Q: What chemical problem does this site on a competence protein from Bacillota pose?

A: It combines a strand's backbone hydrogen-bonding groups, greasy side chains and polar loops. A binder has to cover the greasy parts without leaving polar groups buried and unpaired. All structures and binding effects here are computed, not measured.

Q: The target, possibly one domain of the protein, is: MNPNEVLYLRTLRQGTQVVTEDHTFMIAEKAEAYLEALCLAHGSSLRGSSDVVKHFLKVTQKLPILVNPNGGLFFFPTLSRDHPDCVWINALQVRKLKDLGNRTLIRFPVSELELDIGIRSIRMQMKRCDTLRSHLGRPYPLPRPINSEST

The starting 94-residue minibinder is: QGKFDVIDISPLYKKLSLEDLLEIADIIIDALKDGESPEDFKKKLEEVFKKAKASYNKEALDEIAKEIFEKLGKARRVVVHIKDGKITVYFELQ

Folding the sequences together gives this model.
Amino acid sequence: MNPNEVLYLRTLRQGTQVVTEDHTFMIAEKAEAYLEALCLAHGSSLRGSSDVVKHFLKVTQKLPILVNPNGGLFFFPTLSRDHPDCVWINALQVRKLKDLGNRTLIRFPVSELELDIGIRSIRMQMKRCDTLRSHLGRPYPLPRPINSEST
Amino acid sequence: QGKFDVIDISPLYKKLSLEDLLEIADIIIDALKDGESPEDFKKKLEEVFKKAKASYNKEALDEIAKEIFEKLGKARRVVVHIKDGKITVYFELQ
């Protein structure tokens, strides 16, 4: 299954619910263990992701995870990682956000997810992902050498 | 995809809500972690069917529980899949 198709991960007492448009999977691993496995498959890691996010965003809490930095596959948490109600959202799959007062409706391409989280928090996480995207893949600028060694 | 043994448990019941299907999936995942007896596992499933006021096949439940526990003893990982009201259990072998 292509991990880009995952819409969100819901933390459960004994495992994780992995949801796509067409399928729901339940696994025995915690959400962060699942995300670590996805990172490793893309040459990334939770630790490496954390270092990159802290470097660019200067934040220490509720960090997005850069599962595939080159592909823009980022998951962000809706609450602290240890919170039993934490949901991890695939930023690539979010199409619209609708304000329901103290709750948010997230629209994916087909499915919807209603969260007991205010829209400002979800918008902040989407903005963090946009900011990270603007920094990633940019080369370290080096001066163009004077080409006196050719020929 | 990895190499999986598969059990389709949809024949146990006719129709369940997504909430009930998720509860069944949670019971299966818990059985992997808790060292549960097949009898306690069957009781938990029967409680879900009873609360849902859903009929189920008791002979199939006995057979499926036995098969699940046999495969749990051999599996490295378990994934419970839910689609279109159907539950399928995948056992990744060592």

How do they meet?

A: The binder's second strand pairs with the target, Val80 and Ile82 making backbone hydrogen bonds to target Met26 and Thr24. Its first helix lies over target Met26, Ile27 and Ala28 and reaches Arg13 and Gln14 in a target loop. Each variant is compared with the baseline, the best design so far, and only an improvement is carried forward.

Q: Binder Ile9, in a loop, has no steady target contact. I9V: keep or toss?

A: Either; predicted binding is unaffected, so the baseline stays. Valine makes no steady contact either, so the lost carbon probably matters little.

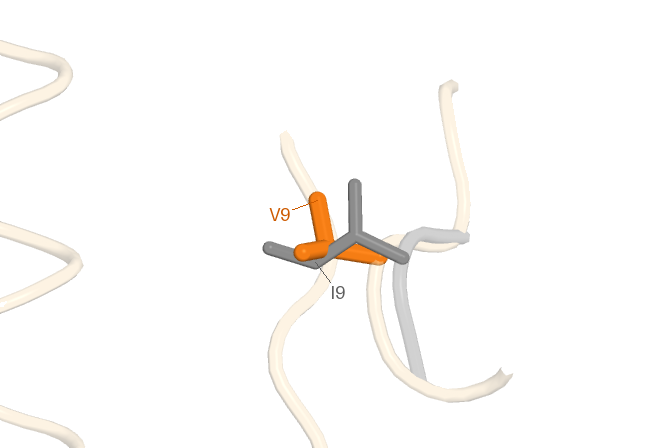
I9V, with no target residue close enough to draw; close-ups show the old side chain gray, the new one orange and target residues blue. Each close-up shows one of several predicted models, with close polar atoms joined by dashes; some don't hold up in repeat predictions, and the text doesn't count them.

Q: Leu22, on the binder's first helix, grazes target Gln17, Thr24 and Met26. Can the L22I variant out-bind the baseline?

A: No, it is predicted to tie. Isoleucine rests on target Met26, but this looks like an even trade between similar greasy side chains.

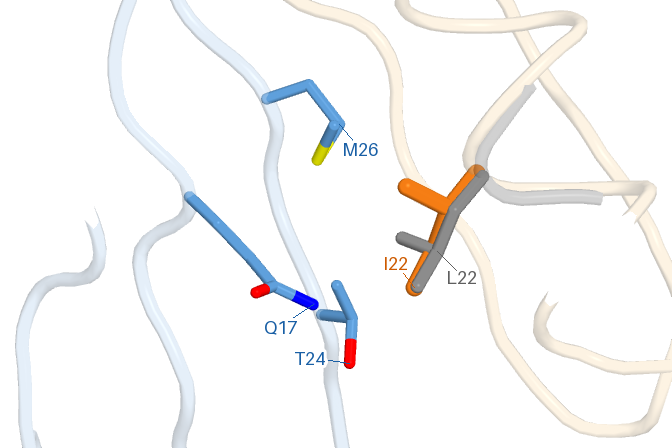
L22I with target Gln17, Thr24 and Met26.

Q: Leu32, further along that helix, only brushes target Ala28. How would L32Y change engagement?

A: It greatly strengthens predicted engagement, and Tyr32 joins the baseline. The ring lies against target Ala28, probably covering surface that leucine hardly reaches. Binder Leu22 also gains contact with target Met26, and binder Glu23 a salt bridge to target Arg13, though Lys33 loses a hydrogen bond to the target's Gln14 backbone.

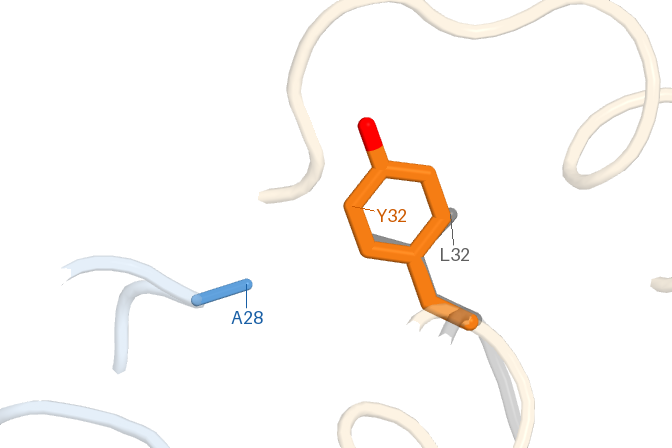
L32Y with target Ala28.

Q: Ala25, in the same helix, sits against target Met26. Keep or toss A25M?

A: Toss; predicted binding worsens sharply. Methionine touches target Phe25 as well, but the contacts just gained by binder Leu22 and Glu23 disappear. The longer side chain may prop the helix away.

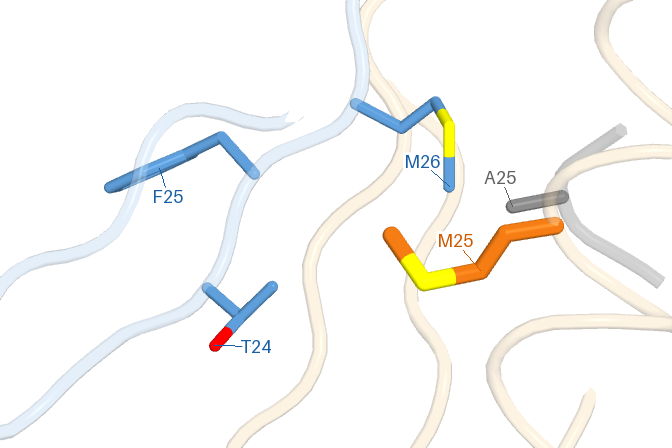
A25M with target Thr24, Phe25 and Met26.

Q: Can A25E, replacing that same methyl group on target Met26, beat the baseline?

A: No, it falls far short in the prediction, and no reliable pose emerges. Glutamate plausibly crowds the spot and buries a charge against greasy surface.

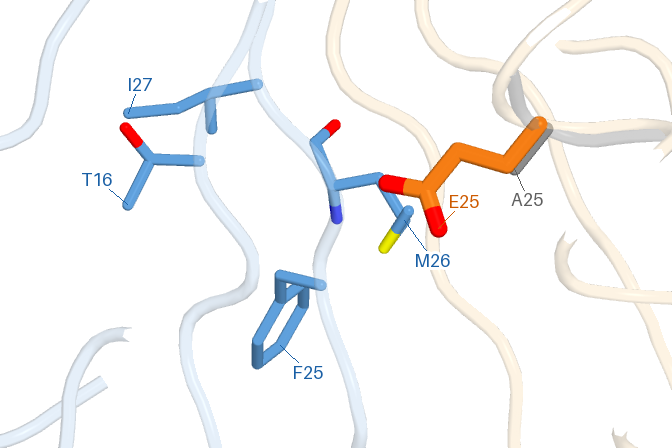
A25E laid onto the baseline's pose, with target Thr16, Phe25, Met26 and Ile27.

Q: Val79, on the binder's pairing strand, contacts target Phe25 and Ile27. What would V79Y do to engagement?

A: It weakens modelled engagement. Tyrosine keeps only target Ile27, which binder Ile29 stops touching. Compact, branched valine seems to fit both target side chains better.

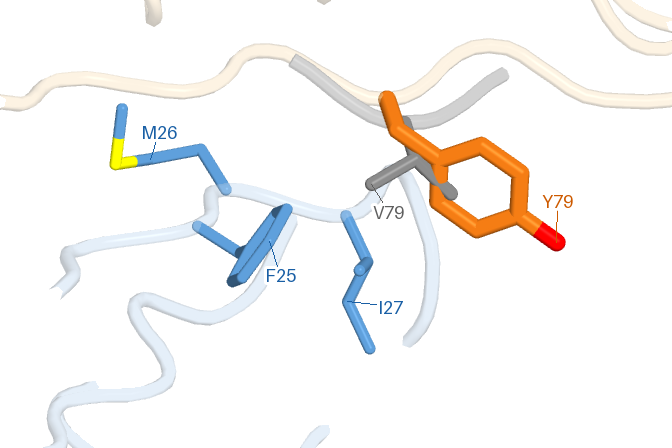
V79Y with target Phe25, Met26 and Ile27.

Q: The binder's helical Lys33 leans on target Gln14 and hydrogen-bonds to the target's Ala28 backbone. Is K33I one to keep or toss?

A: Either; computed binding is about the same, so lysine stays. Isoleucine touches both residues without the hydrogen bond, suggesting that nonpolar contact can stand in for it.

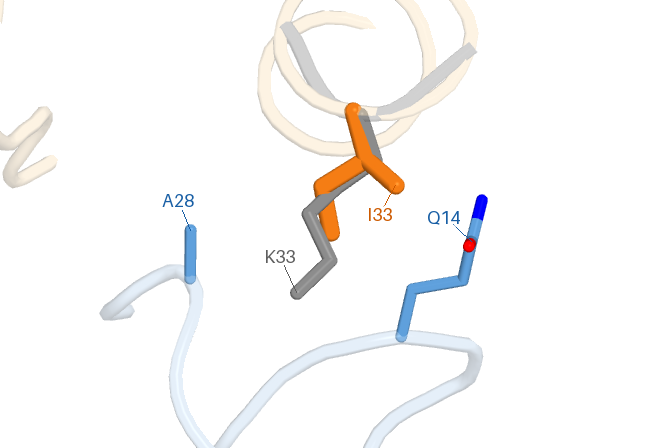
K33I with target Gln14 and Ala28.

Q: Binder Leu22 now rests on target Met26. Can L22F outdo the baseline?

A: No, the prediction is a tie. Phenylalanine adds contact with target Thr24 to no evident benefit. This position appears tolerant of different greasy shapes.

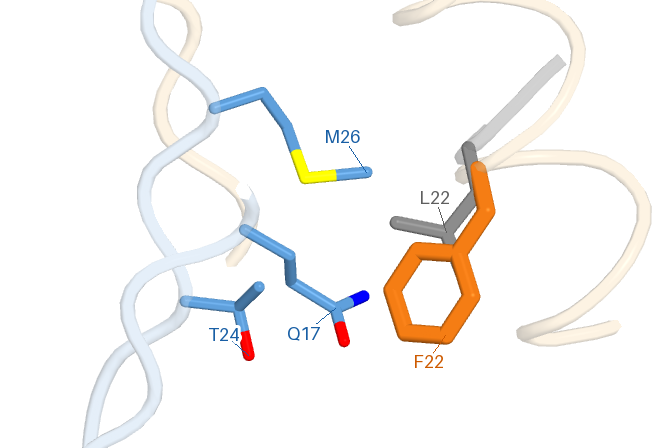
L22F with target Gln17, Thr24 and Met26.

Q: Ile29, in the binder's first helix, contacts target Gln14, Met26, Ile27 and Ala28. How would I29L affect engagement?

A: It weakens predicted engagement. Leucine lets go of target Gln14, which binder Asp30 and Lys33 pick up, while binder Glu23 loses its salt bridge to target Arg13. The different branching may shift the helix unfavorably in this baseline.

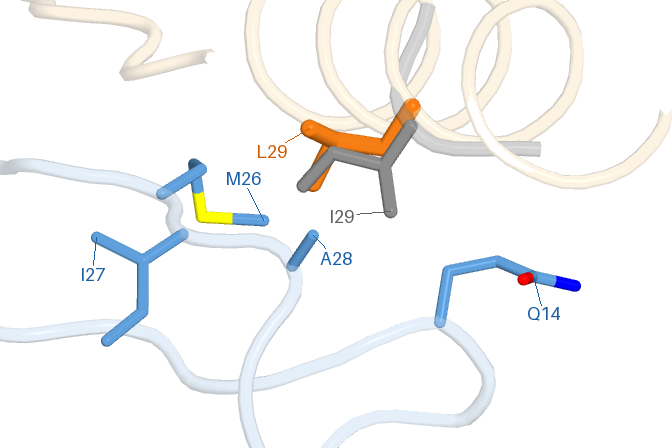
I29L with target Gln14, Met26, Ile27 and Ala28.

Q: Phe69, in the binder's third helix, makes no steady target contact. F69I: keep or toss?

A: Keep; predicted binding improves, and Ile69 enters the baseline. Isoleucine has no steady target contact either, so the contacts don't explain the gain. An effect on the binder's own packing is possible.

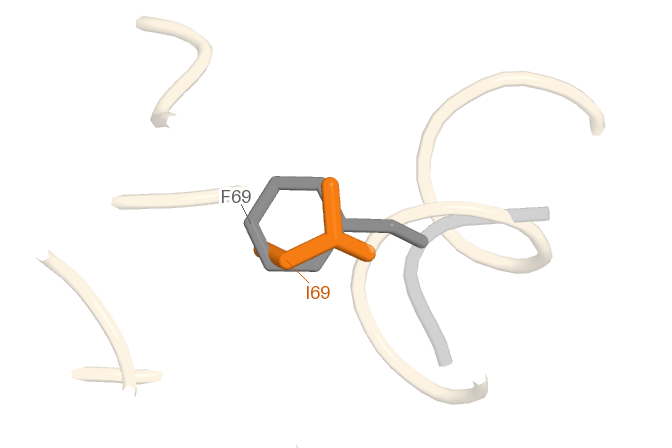
F69I, with no target residue close enough to draw.

Q: Asp26, on the binder's first helix, lies against target Arg13 and forms a salt bridge with it. Can D26K out-bind the baseline?

A: Yes, it is predicted to, and Lys26 is carried forward. Lysine settles on target Met26, and binder Lys33 gains contact with target Ala28. The salt bridges from binder positions 23 and 26 go, as do Leu22's contact with target Met26 and Ile29's with target Gln14. Lysine's hydrocarbon stem may cover the methionine well enough to outweigh those losses.

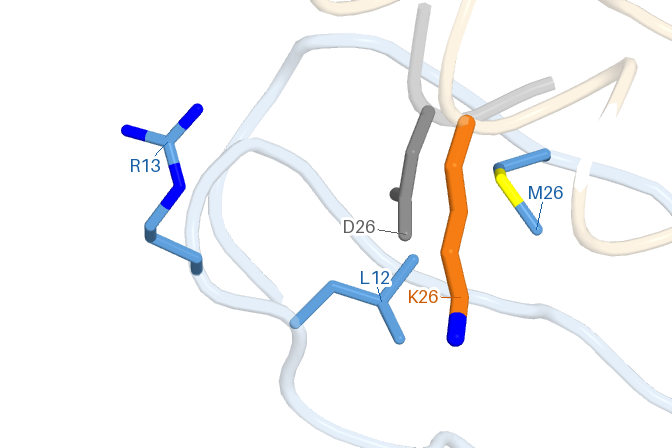
D26K with target Leu12, Arg13 and Met26.

Q: Val78, on the binder's pairing strand, skims target Met26, Ile27 and Ala28. How would V78Y alter engagement?

A: It weakens computed engagement. The new ring takes up target Ala28, while binder Tyr32 and Lys33 lose it. It probably competes for surface the helix already covers.

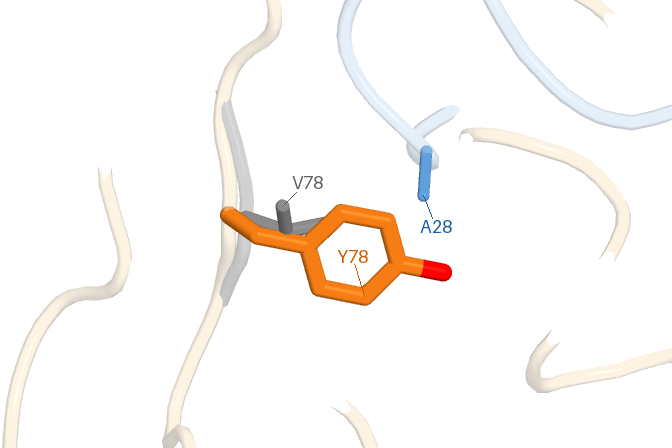
V78Y with target Ala28.

Q: Binder Val80 pairs backbone to backbone with target Met26. Keep or toss V80F?

A: Toss; binding is predicted to be far worse. The hydrogen bond survives and the ring presses on target Met26, but binder Lys26, Ile29 and Val79 lose contact with target Met26, Ile27 and Phe25, respectively. The bulk seems to disturb the surrounding fit.

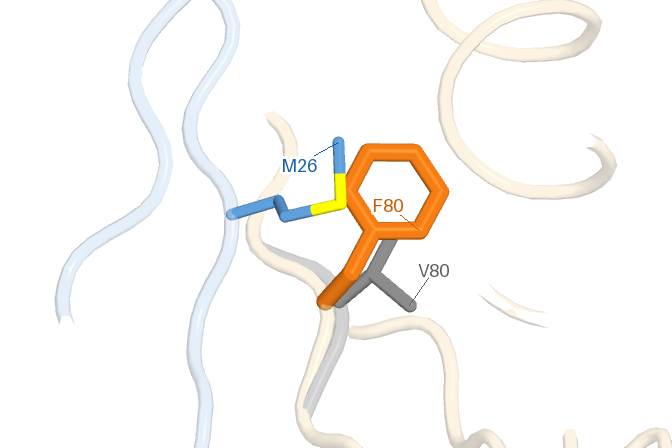
V80F with target Met26.

Q: Binder Ala25 still sits on target Met26. With Ile69 and Lys26 in place, can A25M beat the baseline?

A: No, it is predicted to fall short. Methionine spreads over target Thr24, Phe25 and Met26, yet the wider contact doesn't pay. All the results here suggest a space suited to a small side chain.

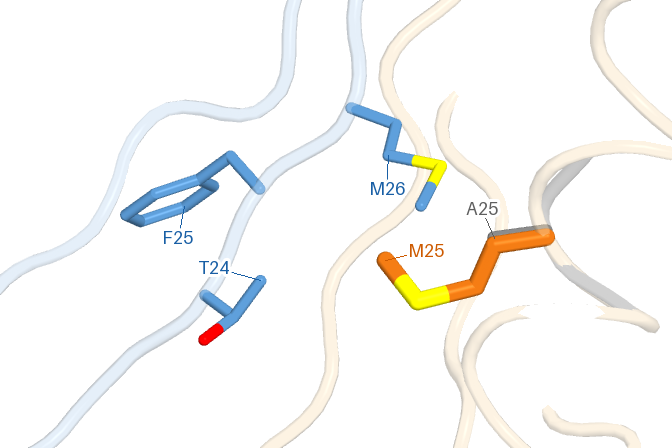
A25M with target Thr24, Phe25 and Met26.

Q: Binder Ile29 now touches target Met26, Ile27 and Ala28. How would I29W change engagement?

A: It greatly weakens predicted engagement, leaving no trustworthy pose. Tryptophan is probably too large for this central spot.

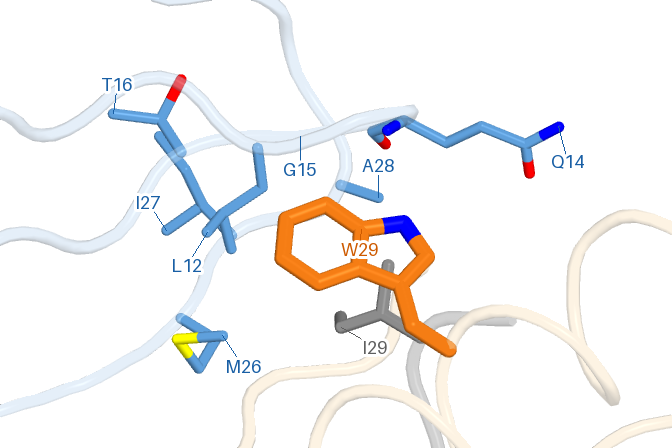
I29W with nearby target residues, including Gln14, Met26, Ile27 and Ala28.

Q: And I29T, over those same three target residues: keep or toss?

A: Toss; predicted binding is much worse, again without a dependable pose. Threonine branches like isoleucine but is smaller and polar, so it likely covers the greasy patch poorly.

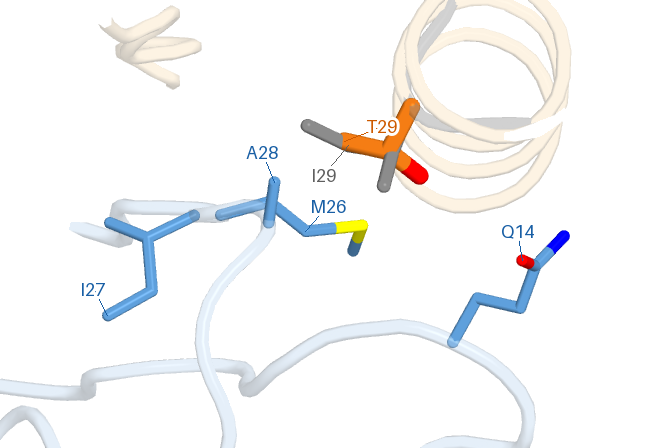
I29T laid onto the baseline's pose, with target Gln14, Met26, Ile27 and Ala28.

Q: Can I29L, at that same patch, out-bind the current baseline?

A: No, it ties in the prediction, so isoleucine stays. Leucine holds all three contacts and adds target Gln14. Given its earlier loss, it seems to have the right size and chemistry, with a fit that depends on the rest of the binder.

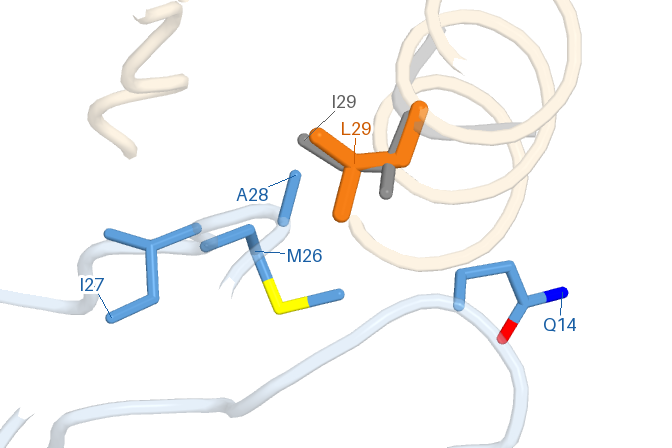
I29L with target Gln14, Met26, Ile27 and Ala28.

Q: Binder Val80 makes its backbone hydrogen bond to target Met26. What would V80A do to engagement?

A: It leaves predicted engagement essentially unchanged, and valine stays. The hydrogen bond persists. The position apparently works through its backbone, provided the side chain isn't bulky.

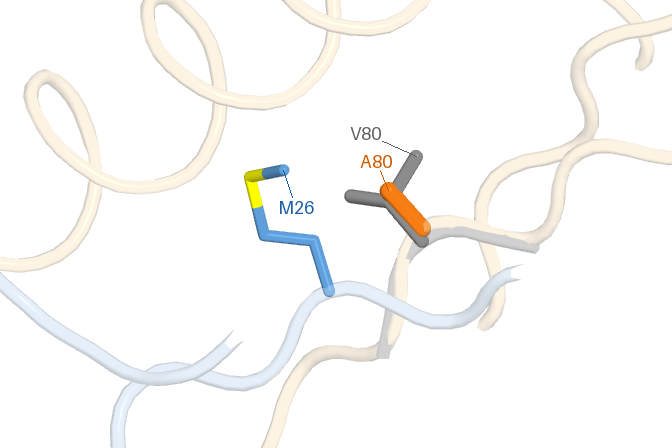
V80A with target Met26.

Q: Which design is best overall?

A: The one carrying L32Y, F69I and D26K, predicted to bind far better than the start, with a confidently modelled interface: QGKFDVIDISPLYKKLSLEDLLEIAKIIIDAYKDGESPEDFKKKLEEVFKKAKASYNKEALDEIAKEIIEKLGKARRVVVHIKDGKITVYFELQ

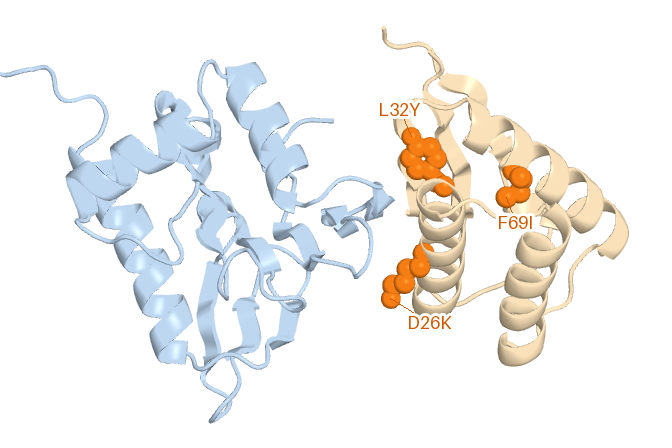
The final complex, target pale blue and binder pale orange, with side chains that differ from the start as orange spheres.

Q: What does this target want from a binder?

A: The predictions favor a strand that pairs with target Thr24 and Met26 through binder positions 82 and 80, with a small side chain at 80 and compact valine at 79 against target Phe25 and Ile27. Binder His81 and Lys83 also meet target His23, though neither is varied.

On the helix, they favor alanine at 25 and lysine over aspartate at 26, both against target Met26, a medium-sized greasy residue such as isoleucine at 29, and tyrosine at 32 over target Ala28. Binder Asp30 and Asp34 make polar contacts with the target's Arg13 and Gln14 loop, while binder positions 22 and 33 tolerate the greasy replacements tried. Away from the interface, isoleucine beats phenylalanine at 69 for unclear reasons.

They disfavor bulk at binder positions 25, 29 and 78 through 80, glutamate at 25 and threonine at 29. An added contact seems to count for little when it displaces good ones nearby.